# Mutating a nanobody against an ASCH domain-containing protein

The target is an ASCH domain-containing protein from the Parcubacteria group: MNTHTLHLNSSPFNKILDGLKTIESRLNDEKRRGFSVGDQLIFINRENGAEIQSTIIALHHFPSFTNLFFNLPNEKFGGESFEVLLQEINQFYSSEDEKCWGVVGIEFKINSHSI

The starting nanobody, numbered sequentially along the chain like the target: EVQLVESGGGLVQPGGSLRLSCAASGRLSSTYNEAWFRQAPGQEREFVAGINWSGTKTLYADSVRGRFTNSRDNSKNTLYLQMNSLRAEDTAVYYCAAIAPDTDIYESPGDGKGYWGQGTLVTVSS

Co-folded model of the target and the binder:
């Protein structure tokens, strides 16, 4: 069992806190290829350093973000429409990066309160 | 043995409309996405429109966006392509395809990754 960290802007971070977002989408690069179901996943808010502790419950692999958003429910990404999700993600990743690495939907569950 | 059968092609004037149908015979898994491709003479087959297995999400090539509408009638197991404002450049053989979810929706599936229909000809000419 390993522990991983991901940094998020406040908007997606707050959607995780509110239970609206349960999948994070990324390139399936070398870091993400080290993720396994059951690993701990800590989200860190870039703006204020707040943390959410979670457990990876599924890894959904696709050849592109288009396929990922086409096949998984929009609700798990924080409630934006399919078109908005694509528009936002395409601003940050090229088709060449997607072809090189593929993409992964990292599904997680926020950990229960622990002592 | 899934068979996809396209229909609705024909000759139409520029600015006209056609509606293509793709009926599936046999058992197509509900996990497959569906798409329309077209091939003009001397050109490679190109993506036109896609729809996910639930029918709730659609994709369009830039050349047809705003003119074509992809939809699905699950009760009839039939995919439709409504083509409006047709242009001479839309002349092609149109194919429907069923594509495994792990195959790029924009690319023609290879063996074992999908099913193809036989095609229906659309000619846009005055």
């Amino acid at each position: 069992m390993n522990t991983h960290t991901l940094h998020l802007n406040s908007s997606p971070f707050n959607k995780i806190l509110d239970g609206l977002k349960t999948i994070e989408s990324r390139l399936n690069d070398e870091k993400r290829r080290g993720f396994s179901v059951g690993d701990q996943l800590i989200f860190i808010n870039r703006e204020n350093g707040a943390e959410i502790q979670s457990t990876i419950i599924a890894l959904h692999h696709f050849p592109s973000f288009t396929n990922l958003f086409f096949n998984l429910p929009n609700e798990k990404f924080g409630g934006e429409s399919f078109e908005v999700l694509l528009q936002e993600i395409n601003q940050f990743y090229s088709s060449e990066d997607e072809k090189c690495w593929g993409v992964v939907g990292i599904e997680f569950k926020i950990n229960s309160h622990s002592i | 043995e899934v068979q996809l059968v396209e229909s609705g092609g024909g000759l139409v004037q520029p600015g006209g409309s056609l509606r293509l149908s793709c009926a599936a015979s046999g058992r197509l898994s509900s996990t497959y996405n569906e798409a329309w491709f077209r091939q003009a003479p001397g050109q490679e087959r190109e993506f036109v429109a896609g729809i996910n297995w639930s029918g709730t999400k659609t994709l369009y090539a830039d050349s047809v966006r705003g003119r074509f509408t992809n939809s699905r009638d699950n009760s009839k197991n039939t995919l439709y392509l409504q083509m409006n404002s047709l242009r001479a450049e839309d002349t092609a053989v149109y194919y429907c395809a069923a594509i495994a979810p792990d195959t790029d929706i924009y690319e023609s599936p290879g063996d074992g990754k999908g099913y193809w229909g036989q095609g229906t000809l659309v000619t846009v000419s005055s």

Every structure and effect here is computed, not measured, and comes from comparing predicted interfaces.

## Asparagine 33 to glycine, leucine 59 to glycine

The nanobody's Asn33, in CDR1, rests against target Phe70 and hydrogen-bonds to Asn71. Its Leu59, in CDR2, lies against target Thr66, Phe70 and Phe82. What happens when both become glycine?

Predicted binding is sharply reduced, and no reliable pose emerges. Glycine has no side chain, so the likely cost is lost cover over the target's aromatic rings, along with a hydrogen bond. The starting design remains the baseline.

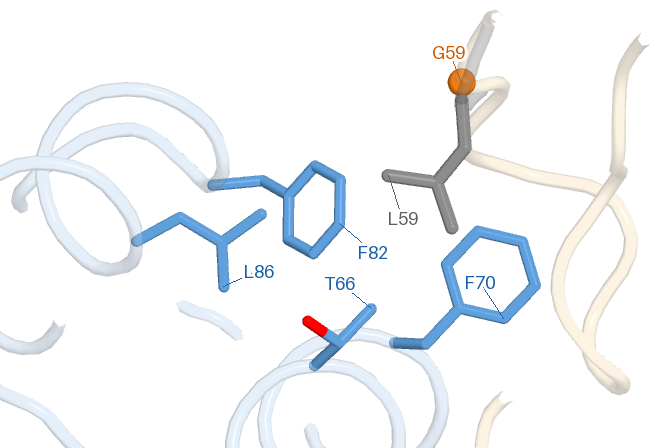
Leucine 59 to glycine, overlaid on the baseline pose near target Thr66, Phe70 and Phe82, with the old side chain gray, the new residue orange and the target blue. Only one of the repeated predictions is pictured each time, with dashes for its possible hydrogen bonds; the text goes by what most predictions agree on, which may be fewer bonds.

## Asparagine 33 to methionine, asparagine 52 to tyrosine, lysine 57 to threonine

Like Asn33, the binder's Asn52 touches target Phe70, and it also bonds to that residue's backbone. Binder Lys57 lies along target Phe70 and Phe82, hydrogen-bonding to Asn74 and the backbones of Phe69 and Leu72. Do methionine, tyrosine and threonine suit these places?

The trio is predicted to be strongly deleterious and is dropped. With no dependable pose to inspect, one can only infer that too many hydrogen bonds are disturbed at once.

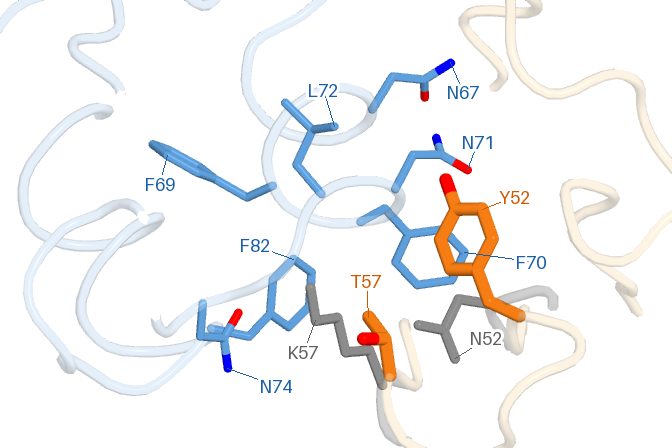
Lysine 57 to threonine and asparagine 52 to tyrosine, overlaid on the baseline pose near target Phe69, Phe70, Leu72 and Asn74.

## Lysine 57 to glycine, leucine 59 to aspartate

Binder Lys57 and Leu59 both contact target Phe70 and Phe82. How do a glycine and an acid fare there?

Predicted binding falls steeply, the placement becomes uncertain, and the baseline stays. Glycine cannot make lysine's bonds, and aspartate's charge is probably a poor neighbor for two phenylalanines.

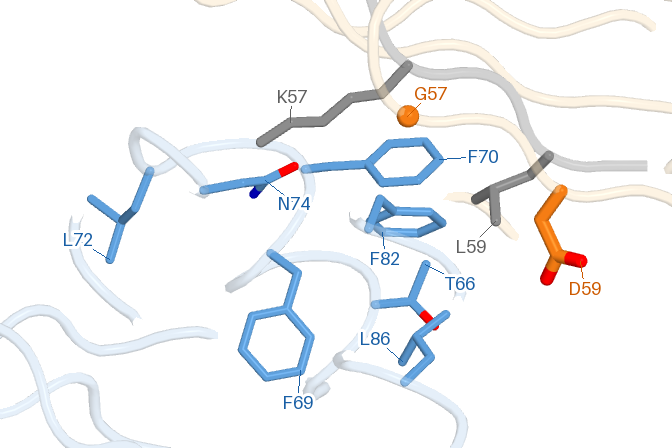
Lysine 57 to glycine and leucine 59 to aspartate, with target Thr66, Phe70, Asn74 and Phe82.

## Glycine 50 to valine, aspartate 104 to arginine

The binder's Gly50, in CDR2, only grazes target Phe70. Its Asp104, in CDR3, just brushes target Pro63 and Asn67. What do larger side chains do?

Predicted binding is greatly improved, and this becomes the baseline. Val50 now presses against target Phe70, while Arg104 bonds to the backbone of target Pro63 and lies against Pro63 and Lys99. Binder Ile105 gains packing with target Thr66 and Asn67, as binder Leu59 and Tyr106 lose touch with Thr66. Valine plausibly fills a gap beside the ring, and arginine can reach the backbone with a hydrogen-bond donor, though this step cannot divide the credit.

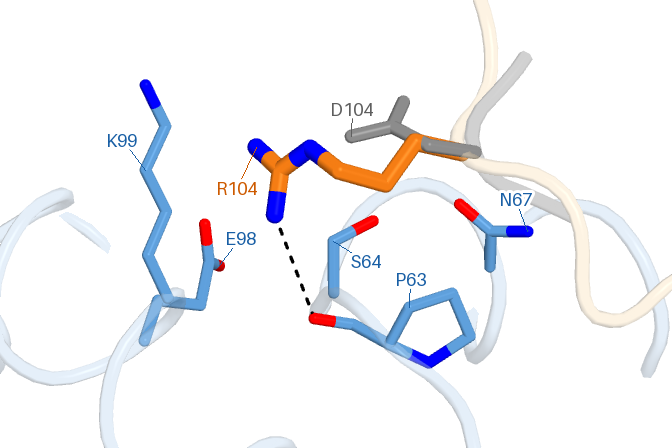
Aspartate 104 to arginine, with target Pro63, Asn67 and Lys99.

## Asparagine 52 to tyrosine, leucine 59 to proline

Binder Asn52 holds the backbone of target Phe70, and Leu59 covers target Phe70 and Phe82. Will two ring-shaped residues fit instead?

The pair is predicted to be highly deleterious, yields no trustworthy pose, and is discarded. Tyrosine may be too long to reproduce asparagine's bond, and proline may distort the binder's backbone.

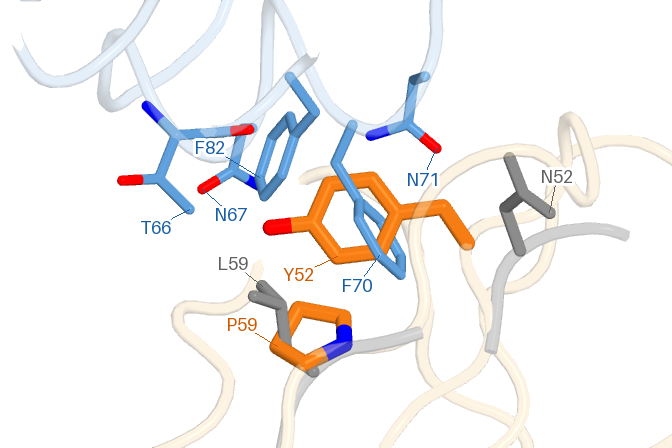
Asparagine 52 to tyrosine and leucine 59 to proline, overlaid on the baseline pose near target Phe70, Asn71 and Phe82.

## Valine 50 to glycine, threonine 103 to valine, arginine 104 to serine

In the baseline, Val50 meets target Phe70, Thr103 has a backbone hydrogen bond with target Asn67, and Arg104 reaches target Pro63 and Lys99. What comes of changing all three?

A large reduction in binding is predicted, so the baseline holds. Val103 keeps the backbone bond, but Gly50 and Ser104 scarcely reach the target, and binder Ile105 loses its contacts with target Thr66 and Asn67. The two shortened residues are the likelier cause.

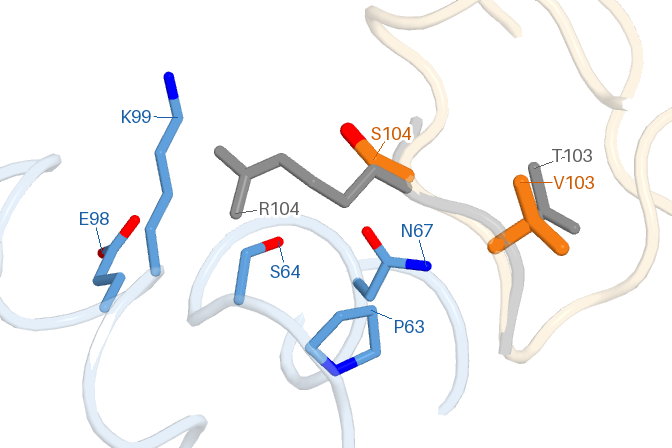
Arginine 104 to serine and threonine 103 to valine, with target Pro63, Asn67 and Lys99.

## Valine 50 to glycine, arginine 104 to serine, tyrosine 106 to leucine

Binder Tyr106 now has no consistent contact with the target. What if it becomes leucine, alongside the same mutations of Val50 and Arg104?

Predicted binding is again much reduced, and nothing is kept. Leu106 finds no steady partner. Binder Leu59 regains target Thr66, but Ile105 loses packing there and at Asn67, and binder Asn52 loses its bond to target Phe70. Two similar results point to the mutations they share, at 50 and 104.

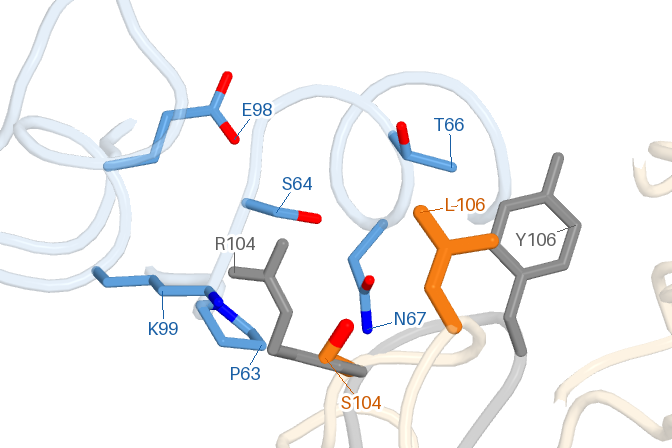
Arginine 104 to serine and tyrosine 106 to leucine, with target Pro63, Thr66, Asn67 and Lys99.

## Valine 50 to alanine, arginine 104 to proline

Can smaller nonpolar residues stand in for binder Val50 against target Phe70, and for Arg104 against target Pro63 and Lys99?

This step is predicted to be deleterious, though less so than the previous two, and is not adopted. Ala50 still touches Phe70 and Pro104 still touches Pro63, but the hydrogen bond to Pro63 and the Lys99 contact are gone. The remaining packing may soften the loss.

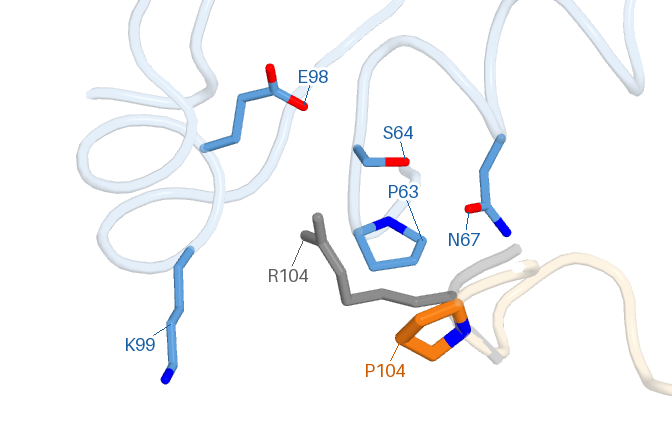
Arginine 104 to proline, with target Pro63 and Lys99.

## Isoleucine 51 to glutamate, leucine 59 to proline

Binder Ile51 makes only glancing contact with target Phe70, while Leu59 sits against both Phe70 and Phe82. How does CDR2 respond to an acid and a proline?

Predicted binding drops heavily, without a credible pose, and the baseline is retained. Proline at 59 is again a suspect, but position 51 usually faces into a nanobody's fold, where a charge could also be disruptive.

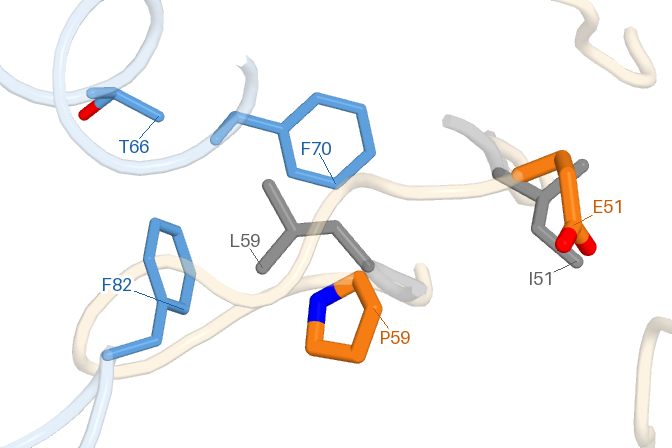
Leucine 59 to proline and isoleucine 51 to glutamate, overlaid on the baseline pose near target Thr66, Phe70 and Phe82.

## Valine 50 to glycine, threonine 56 to aspartate

Binder Val50 leans on target Phe70, whereas Thr56 has no lasting target contact. What is the effect of glycine and aspartate here?

Predicted binding is reduced, so the variant is set aside. Gly50 hardly reaches Phe70, and Asp56 stays clear of the target. Since only position 50 changes its contacts, this suggests that valine's packing matters even with Arg104 present.

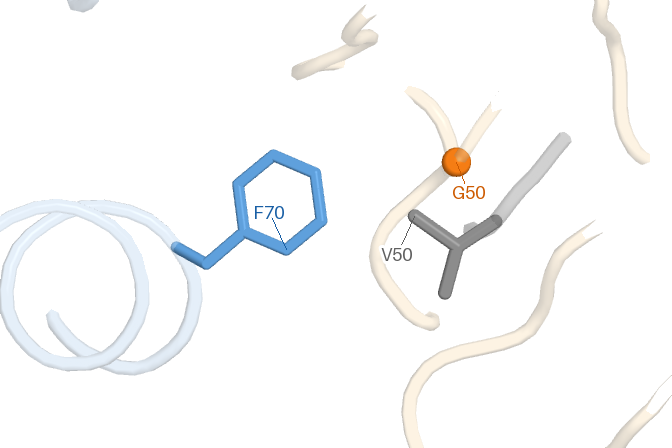
Valine 50 to glycine, beside target Phe70.

## Asparagine 33 to tyrosine, leucine 59 to valine

Binder Asn33 contacts target Phe70 and Asn71, and Leu59 contacts target Phe70 and Phe82. How does it go when one grows and the other shrinks?

The mutations are predicted to be strongly deleterious and are not carried forward. Yet Tyr33 keeps asparagine's contacts and adds packing on Asn71, and Val59 still meets both rings. The contacts do not explain this result.

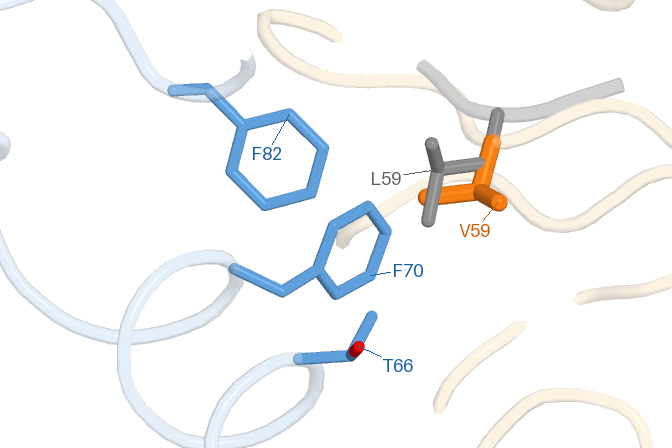
Leucine 59 to valine, with target Thr66, Phe70 and Phe82.

## Proline 101 to aspartate, threonine 103 to valine

In the binder's CDR3, Pro101 and Thr103 each hydrogen-bond through the backbone to target Asn67. Do their side chains matter?

The pair is predicted to be beneficial and joins the baseline. Both bonds persist, and Asp101 adds contact with Phe62, on a target strand. That contact may help, although neither mutation is tested alone. Val103's presence here also suggests it was not the main problem in the earlier step with Gly50 and Ser104.

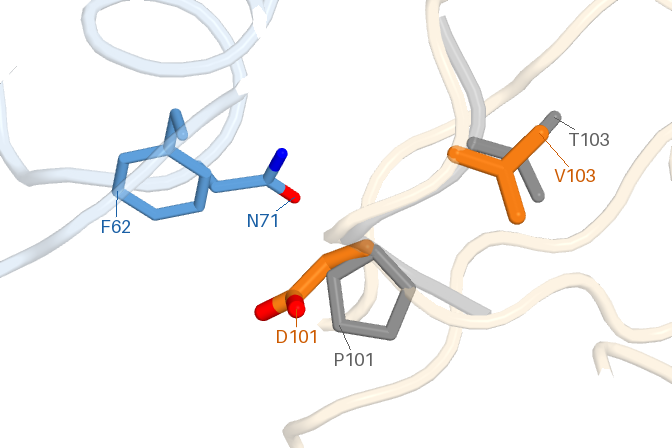
Proline 101 to aspartate and threonine 103 to valine, with target Phe62 and Asn71.

## Isoleucine 51 to leucine, lysine 57 to arginine, leucine 59 to glycine

Binder Ile51 skims target Phe70, Lys57 bonds to target Phe69, Leu72 and Asn74, and Leu59 shares Phe70 and Phe82 with Lys57. What follows from two conservative swaps and a glycine?

Predicted binding is severely reduced, no convincing pose is found, and the baseline stands. Removing leucine's nonpolar surface is a plausible cause, but the other two mutations cannot be cleared.

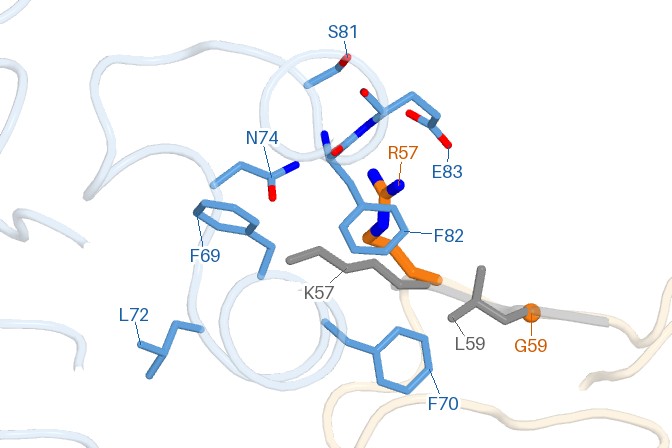
Lysine 57 to arginine and leucine 59 to glycine, overlaid on the baseline pose near target Phe70, Asn74 and Phe82.

## Leucine 28 to isoleucine, threonine 56 to aspartate, aspartate 101 to glutamine

Binder Leu28 and Thr56 have no regular target partners, while Asp101 touches target Phe62 and bonds through the backbone to Asn67. Where does this combination lead?

Predicted binding is improved, giving a new baseline. Gln101 keeps the backbone bond and trades Phe62 for target Asn71, while binder Arg104 loses contact with target Lys99. Ile28 and Asp56 make no steady contacts. A neutral amide may suit the neighborhood of Asn71, but indirect effects from the other two remain possible.

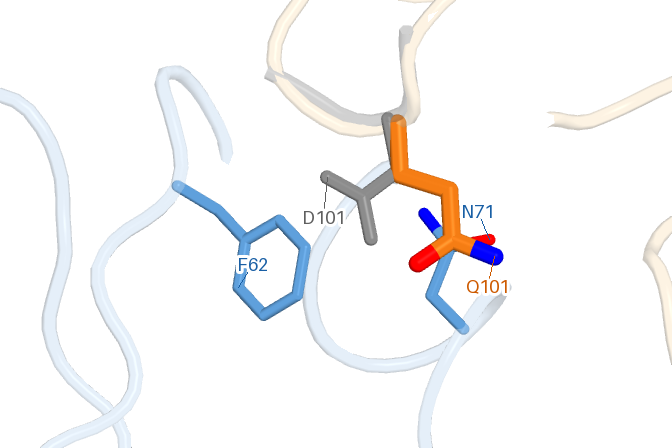
Aspartate 101 to glutamine, with target Phe62 and Asn71.

## Lysine 57 to threonine, arginine 104 to tryptophan

Binder Lys57 hydrogen-bonds to target Phe69, Leu72 and Asn74, and Arg104 to target Pro63. Can threonine and tryptophan take over?

The exchange is predicted to be deleterious and is left out. Thr57 still meets target Phe70 and Phe82, Trp104 spreads across target Pro63, Ser64 and Lys99, and binder Gln101 gains a backbone bond with target Asn71. However, the hydrogen bonds from both basic residues disappear, and the additions apparently do not compensate.

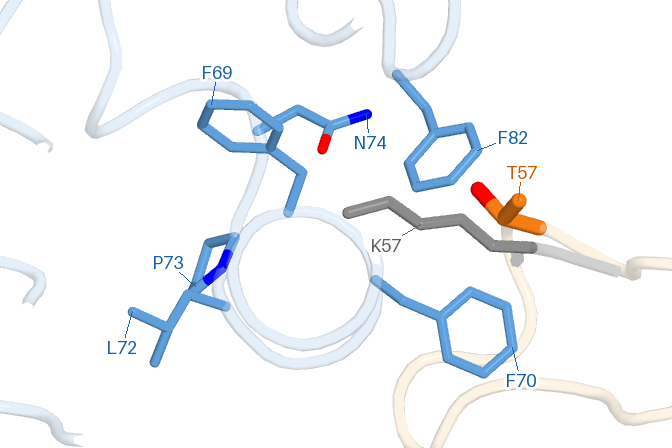
Lysine 57 to threonine, with target Phe69, Phe70, Leu72, Asn74 and Phe82.

## What the target wants from a binder

The best design carries Ile28, Val50, Asp56, Gln101, Val103 and Arg104. Its modelled interface is confident, and its predicted binding is greatly improved over the start.

Its sequence is: EVQLVESGGGLVQPGGSLRLSCAASGRISSTYNEAWFRQAPGQEREFVAVINWSGDKTLYADSVRGRFTNSRDNSKNTLYLQMNSLRAEDTAVYYCAAIAQDVRIYESPGDGKGYWGQGTLVTVSS

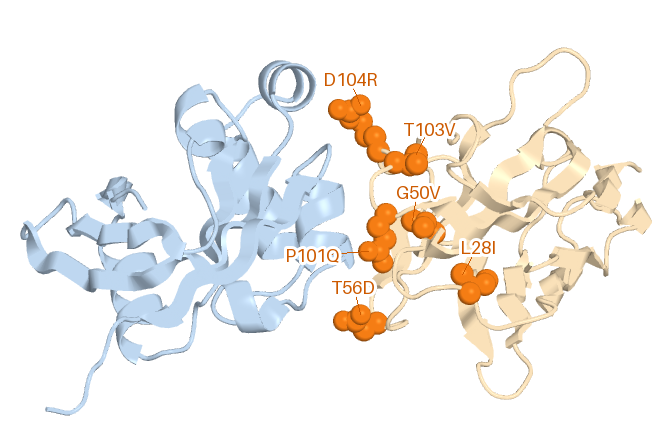
The whole final complex, with the target pale blue, the binder pale orange and side chains that differ from the start as orange spheres.

The predictions favor surrounding Phe70, on a target helix, with binder Asn33, Val50, Asn52, Lys57, Leu59 and Ile105. Positions 50, 59 and 105 supply nonpolar packing, with Leu59 also covering target Phe82. The compact amides at 33 and 52 bond to target Asn71 and the Phe70 backbone, while the long lysine at 57 reaches target Phe69, Leu72 and Asn74.

In CDR3, they favor keeping the backbone bonds from binder positions 101, 103 and 105 to target Asn67. Side chains at 101 and 103 have some freedom, with glutamine and valine in the best design. At 104, they favor arginine, a long donor that reaches the backbone of target Pro63.

They disfavor shrinking binder positions 50 and 104, and trading the hydrogen bonds at 57 and 104 for extra packing. Every variant that replaces binder Asn33, Asn52, Lys57 or Leu59 has reduced predicted binding, although always in company with other mutations, so these four are best left in place.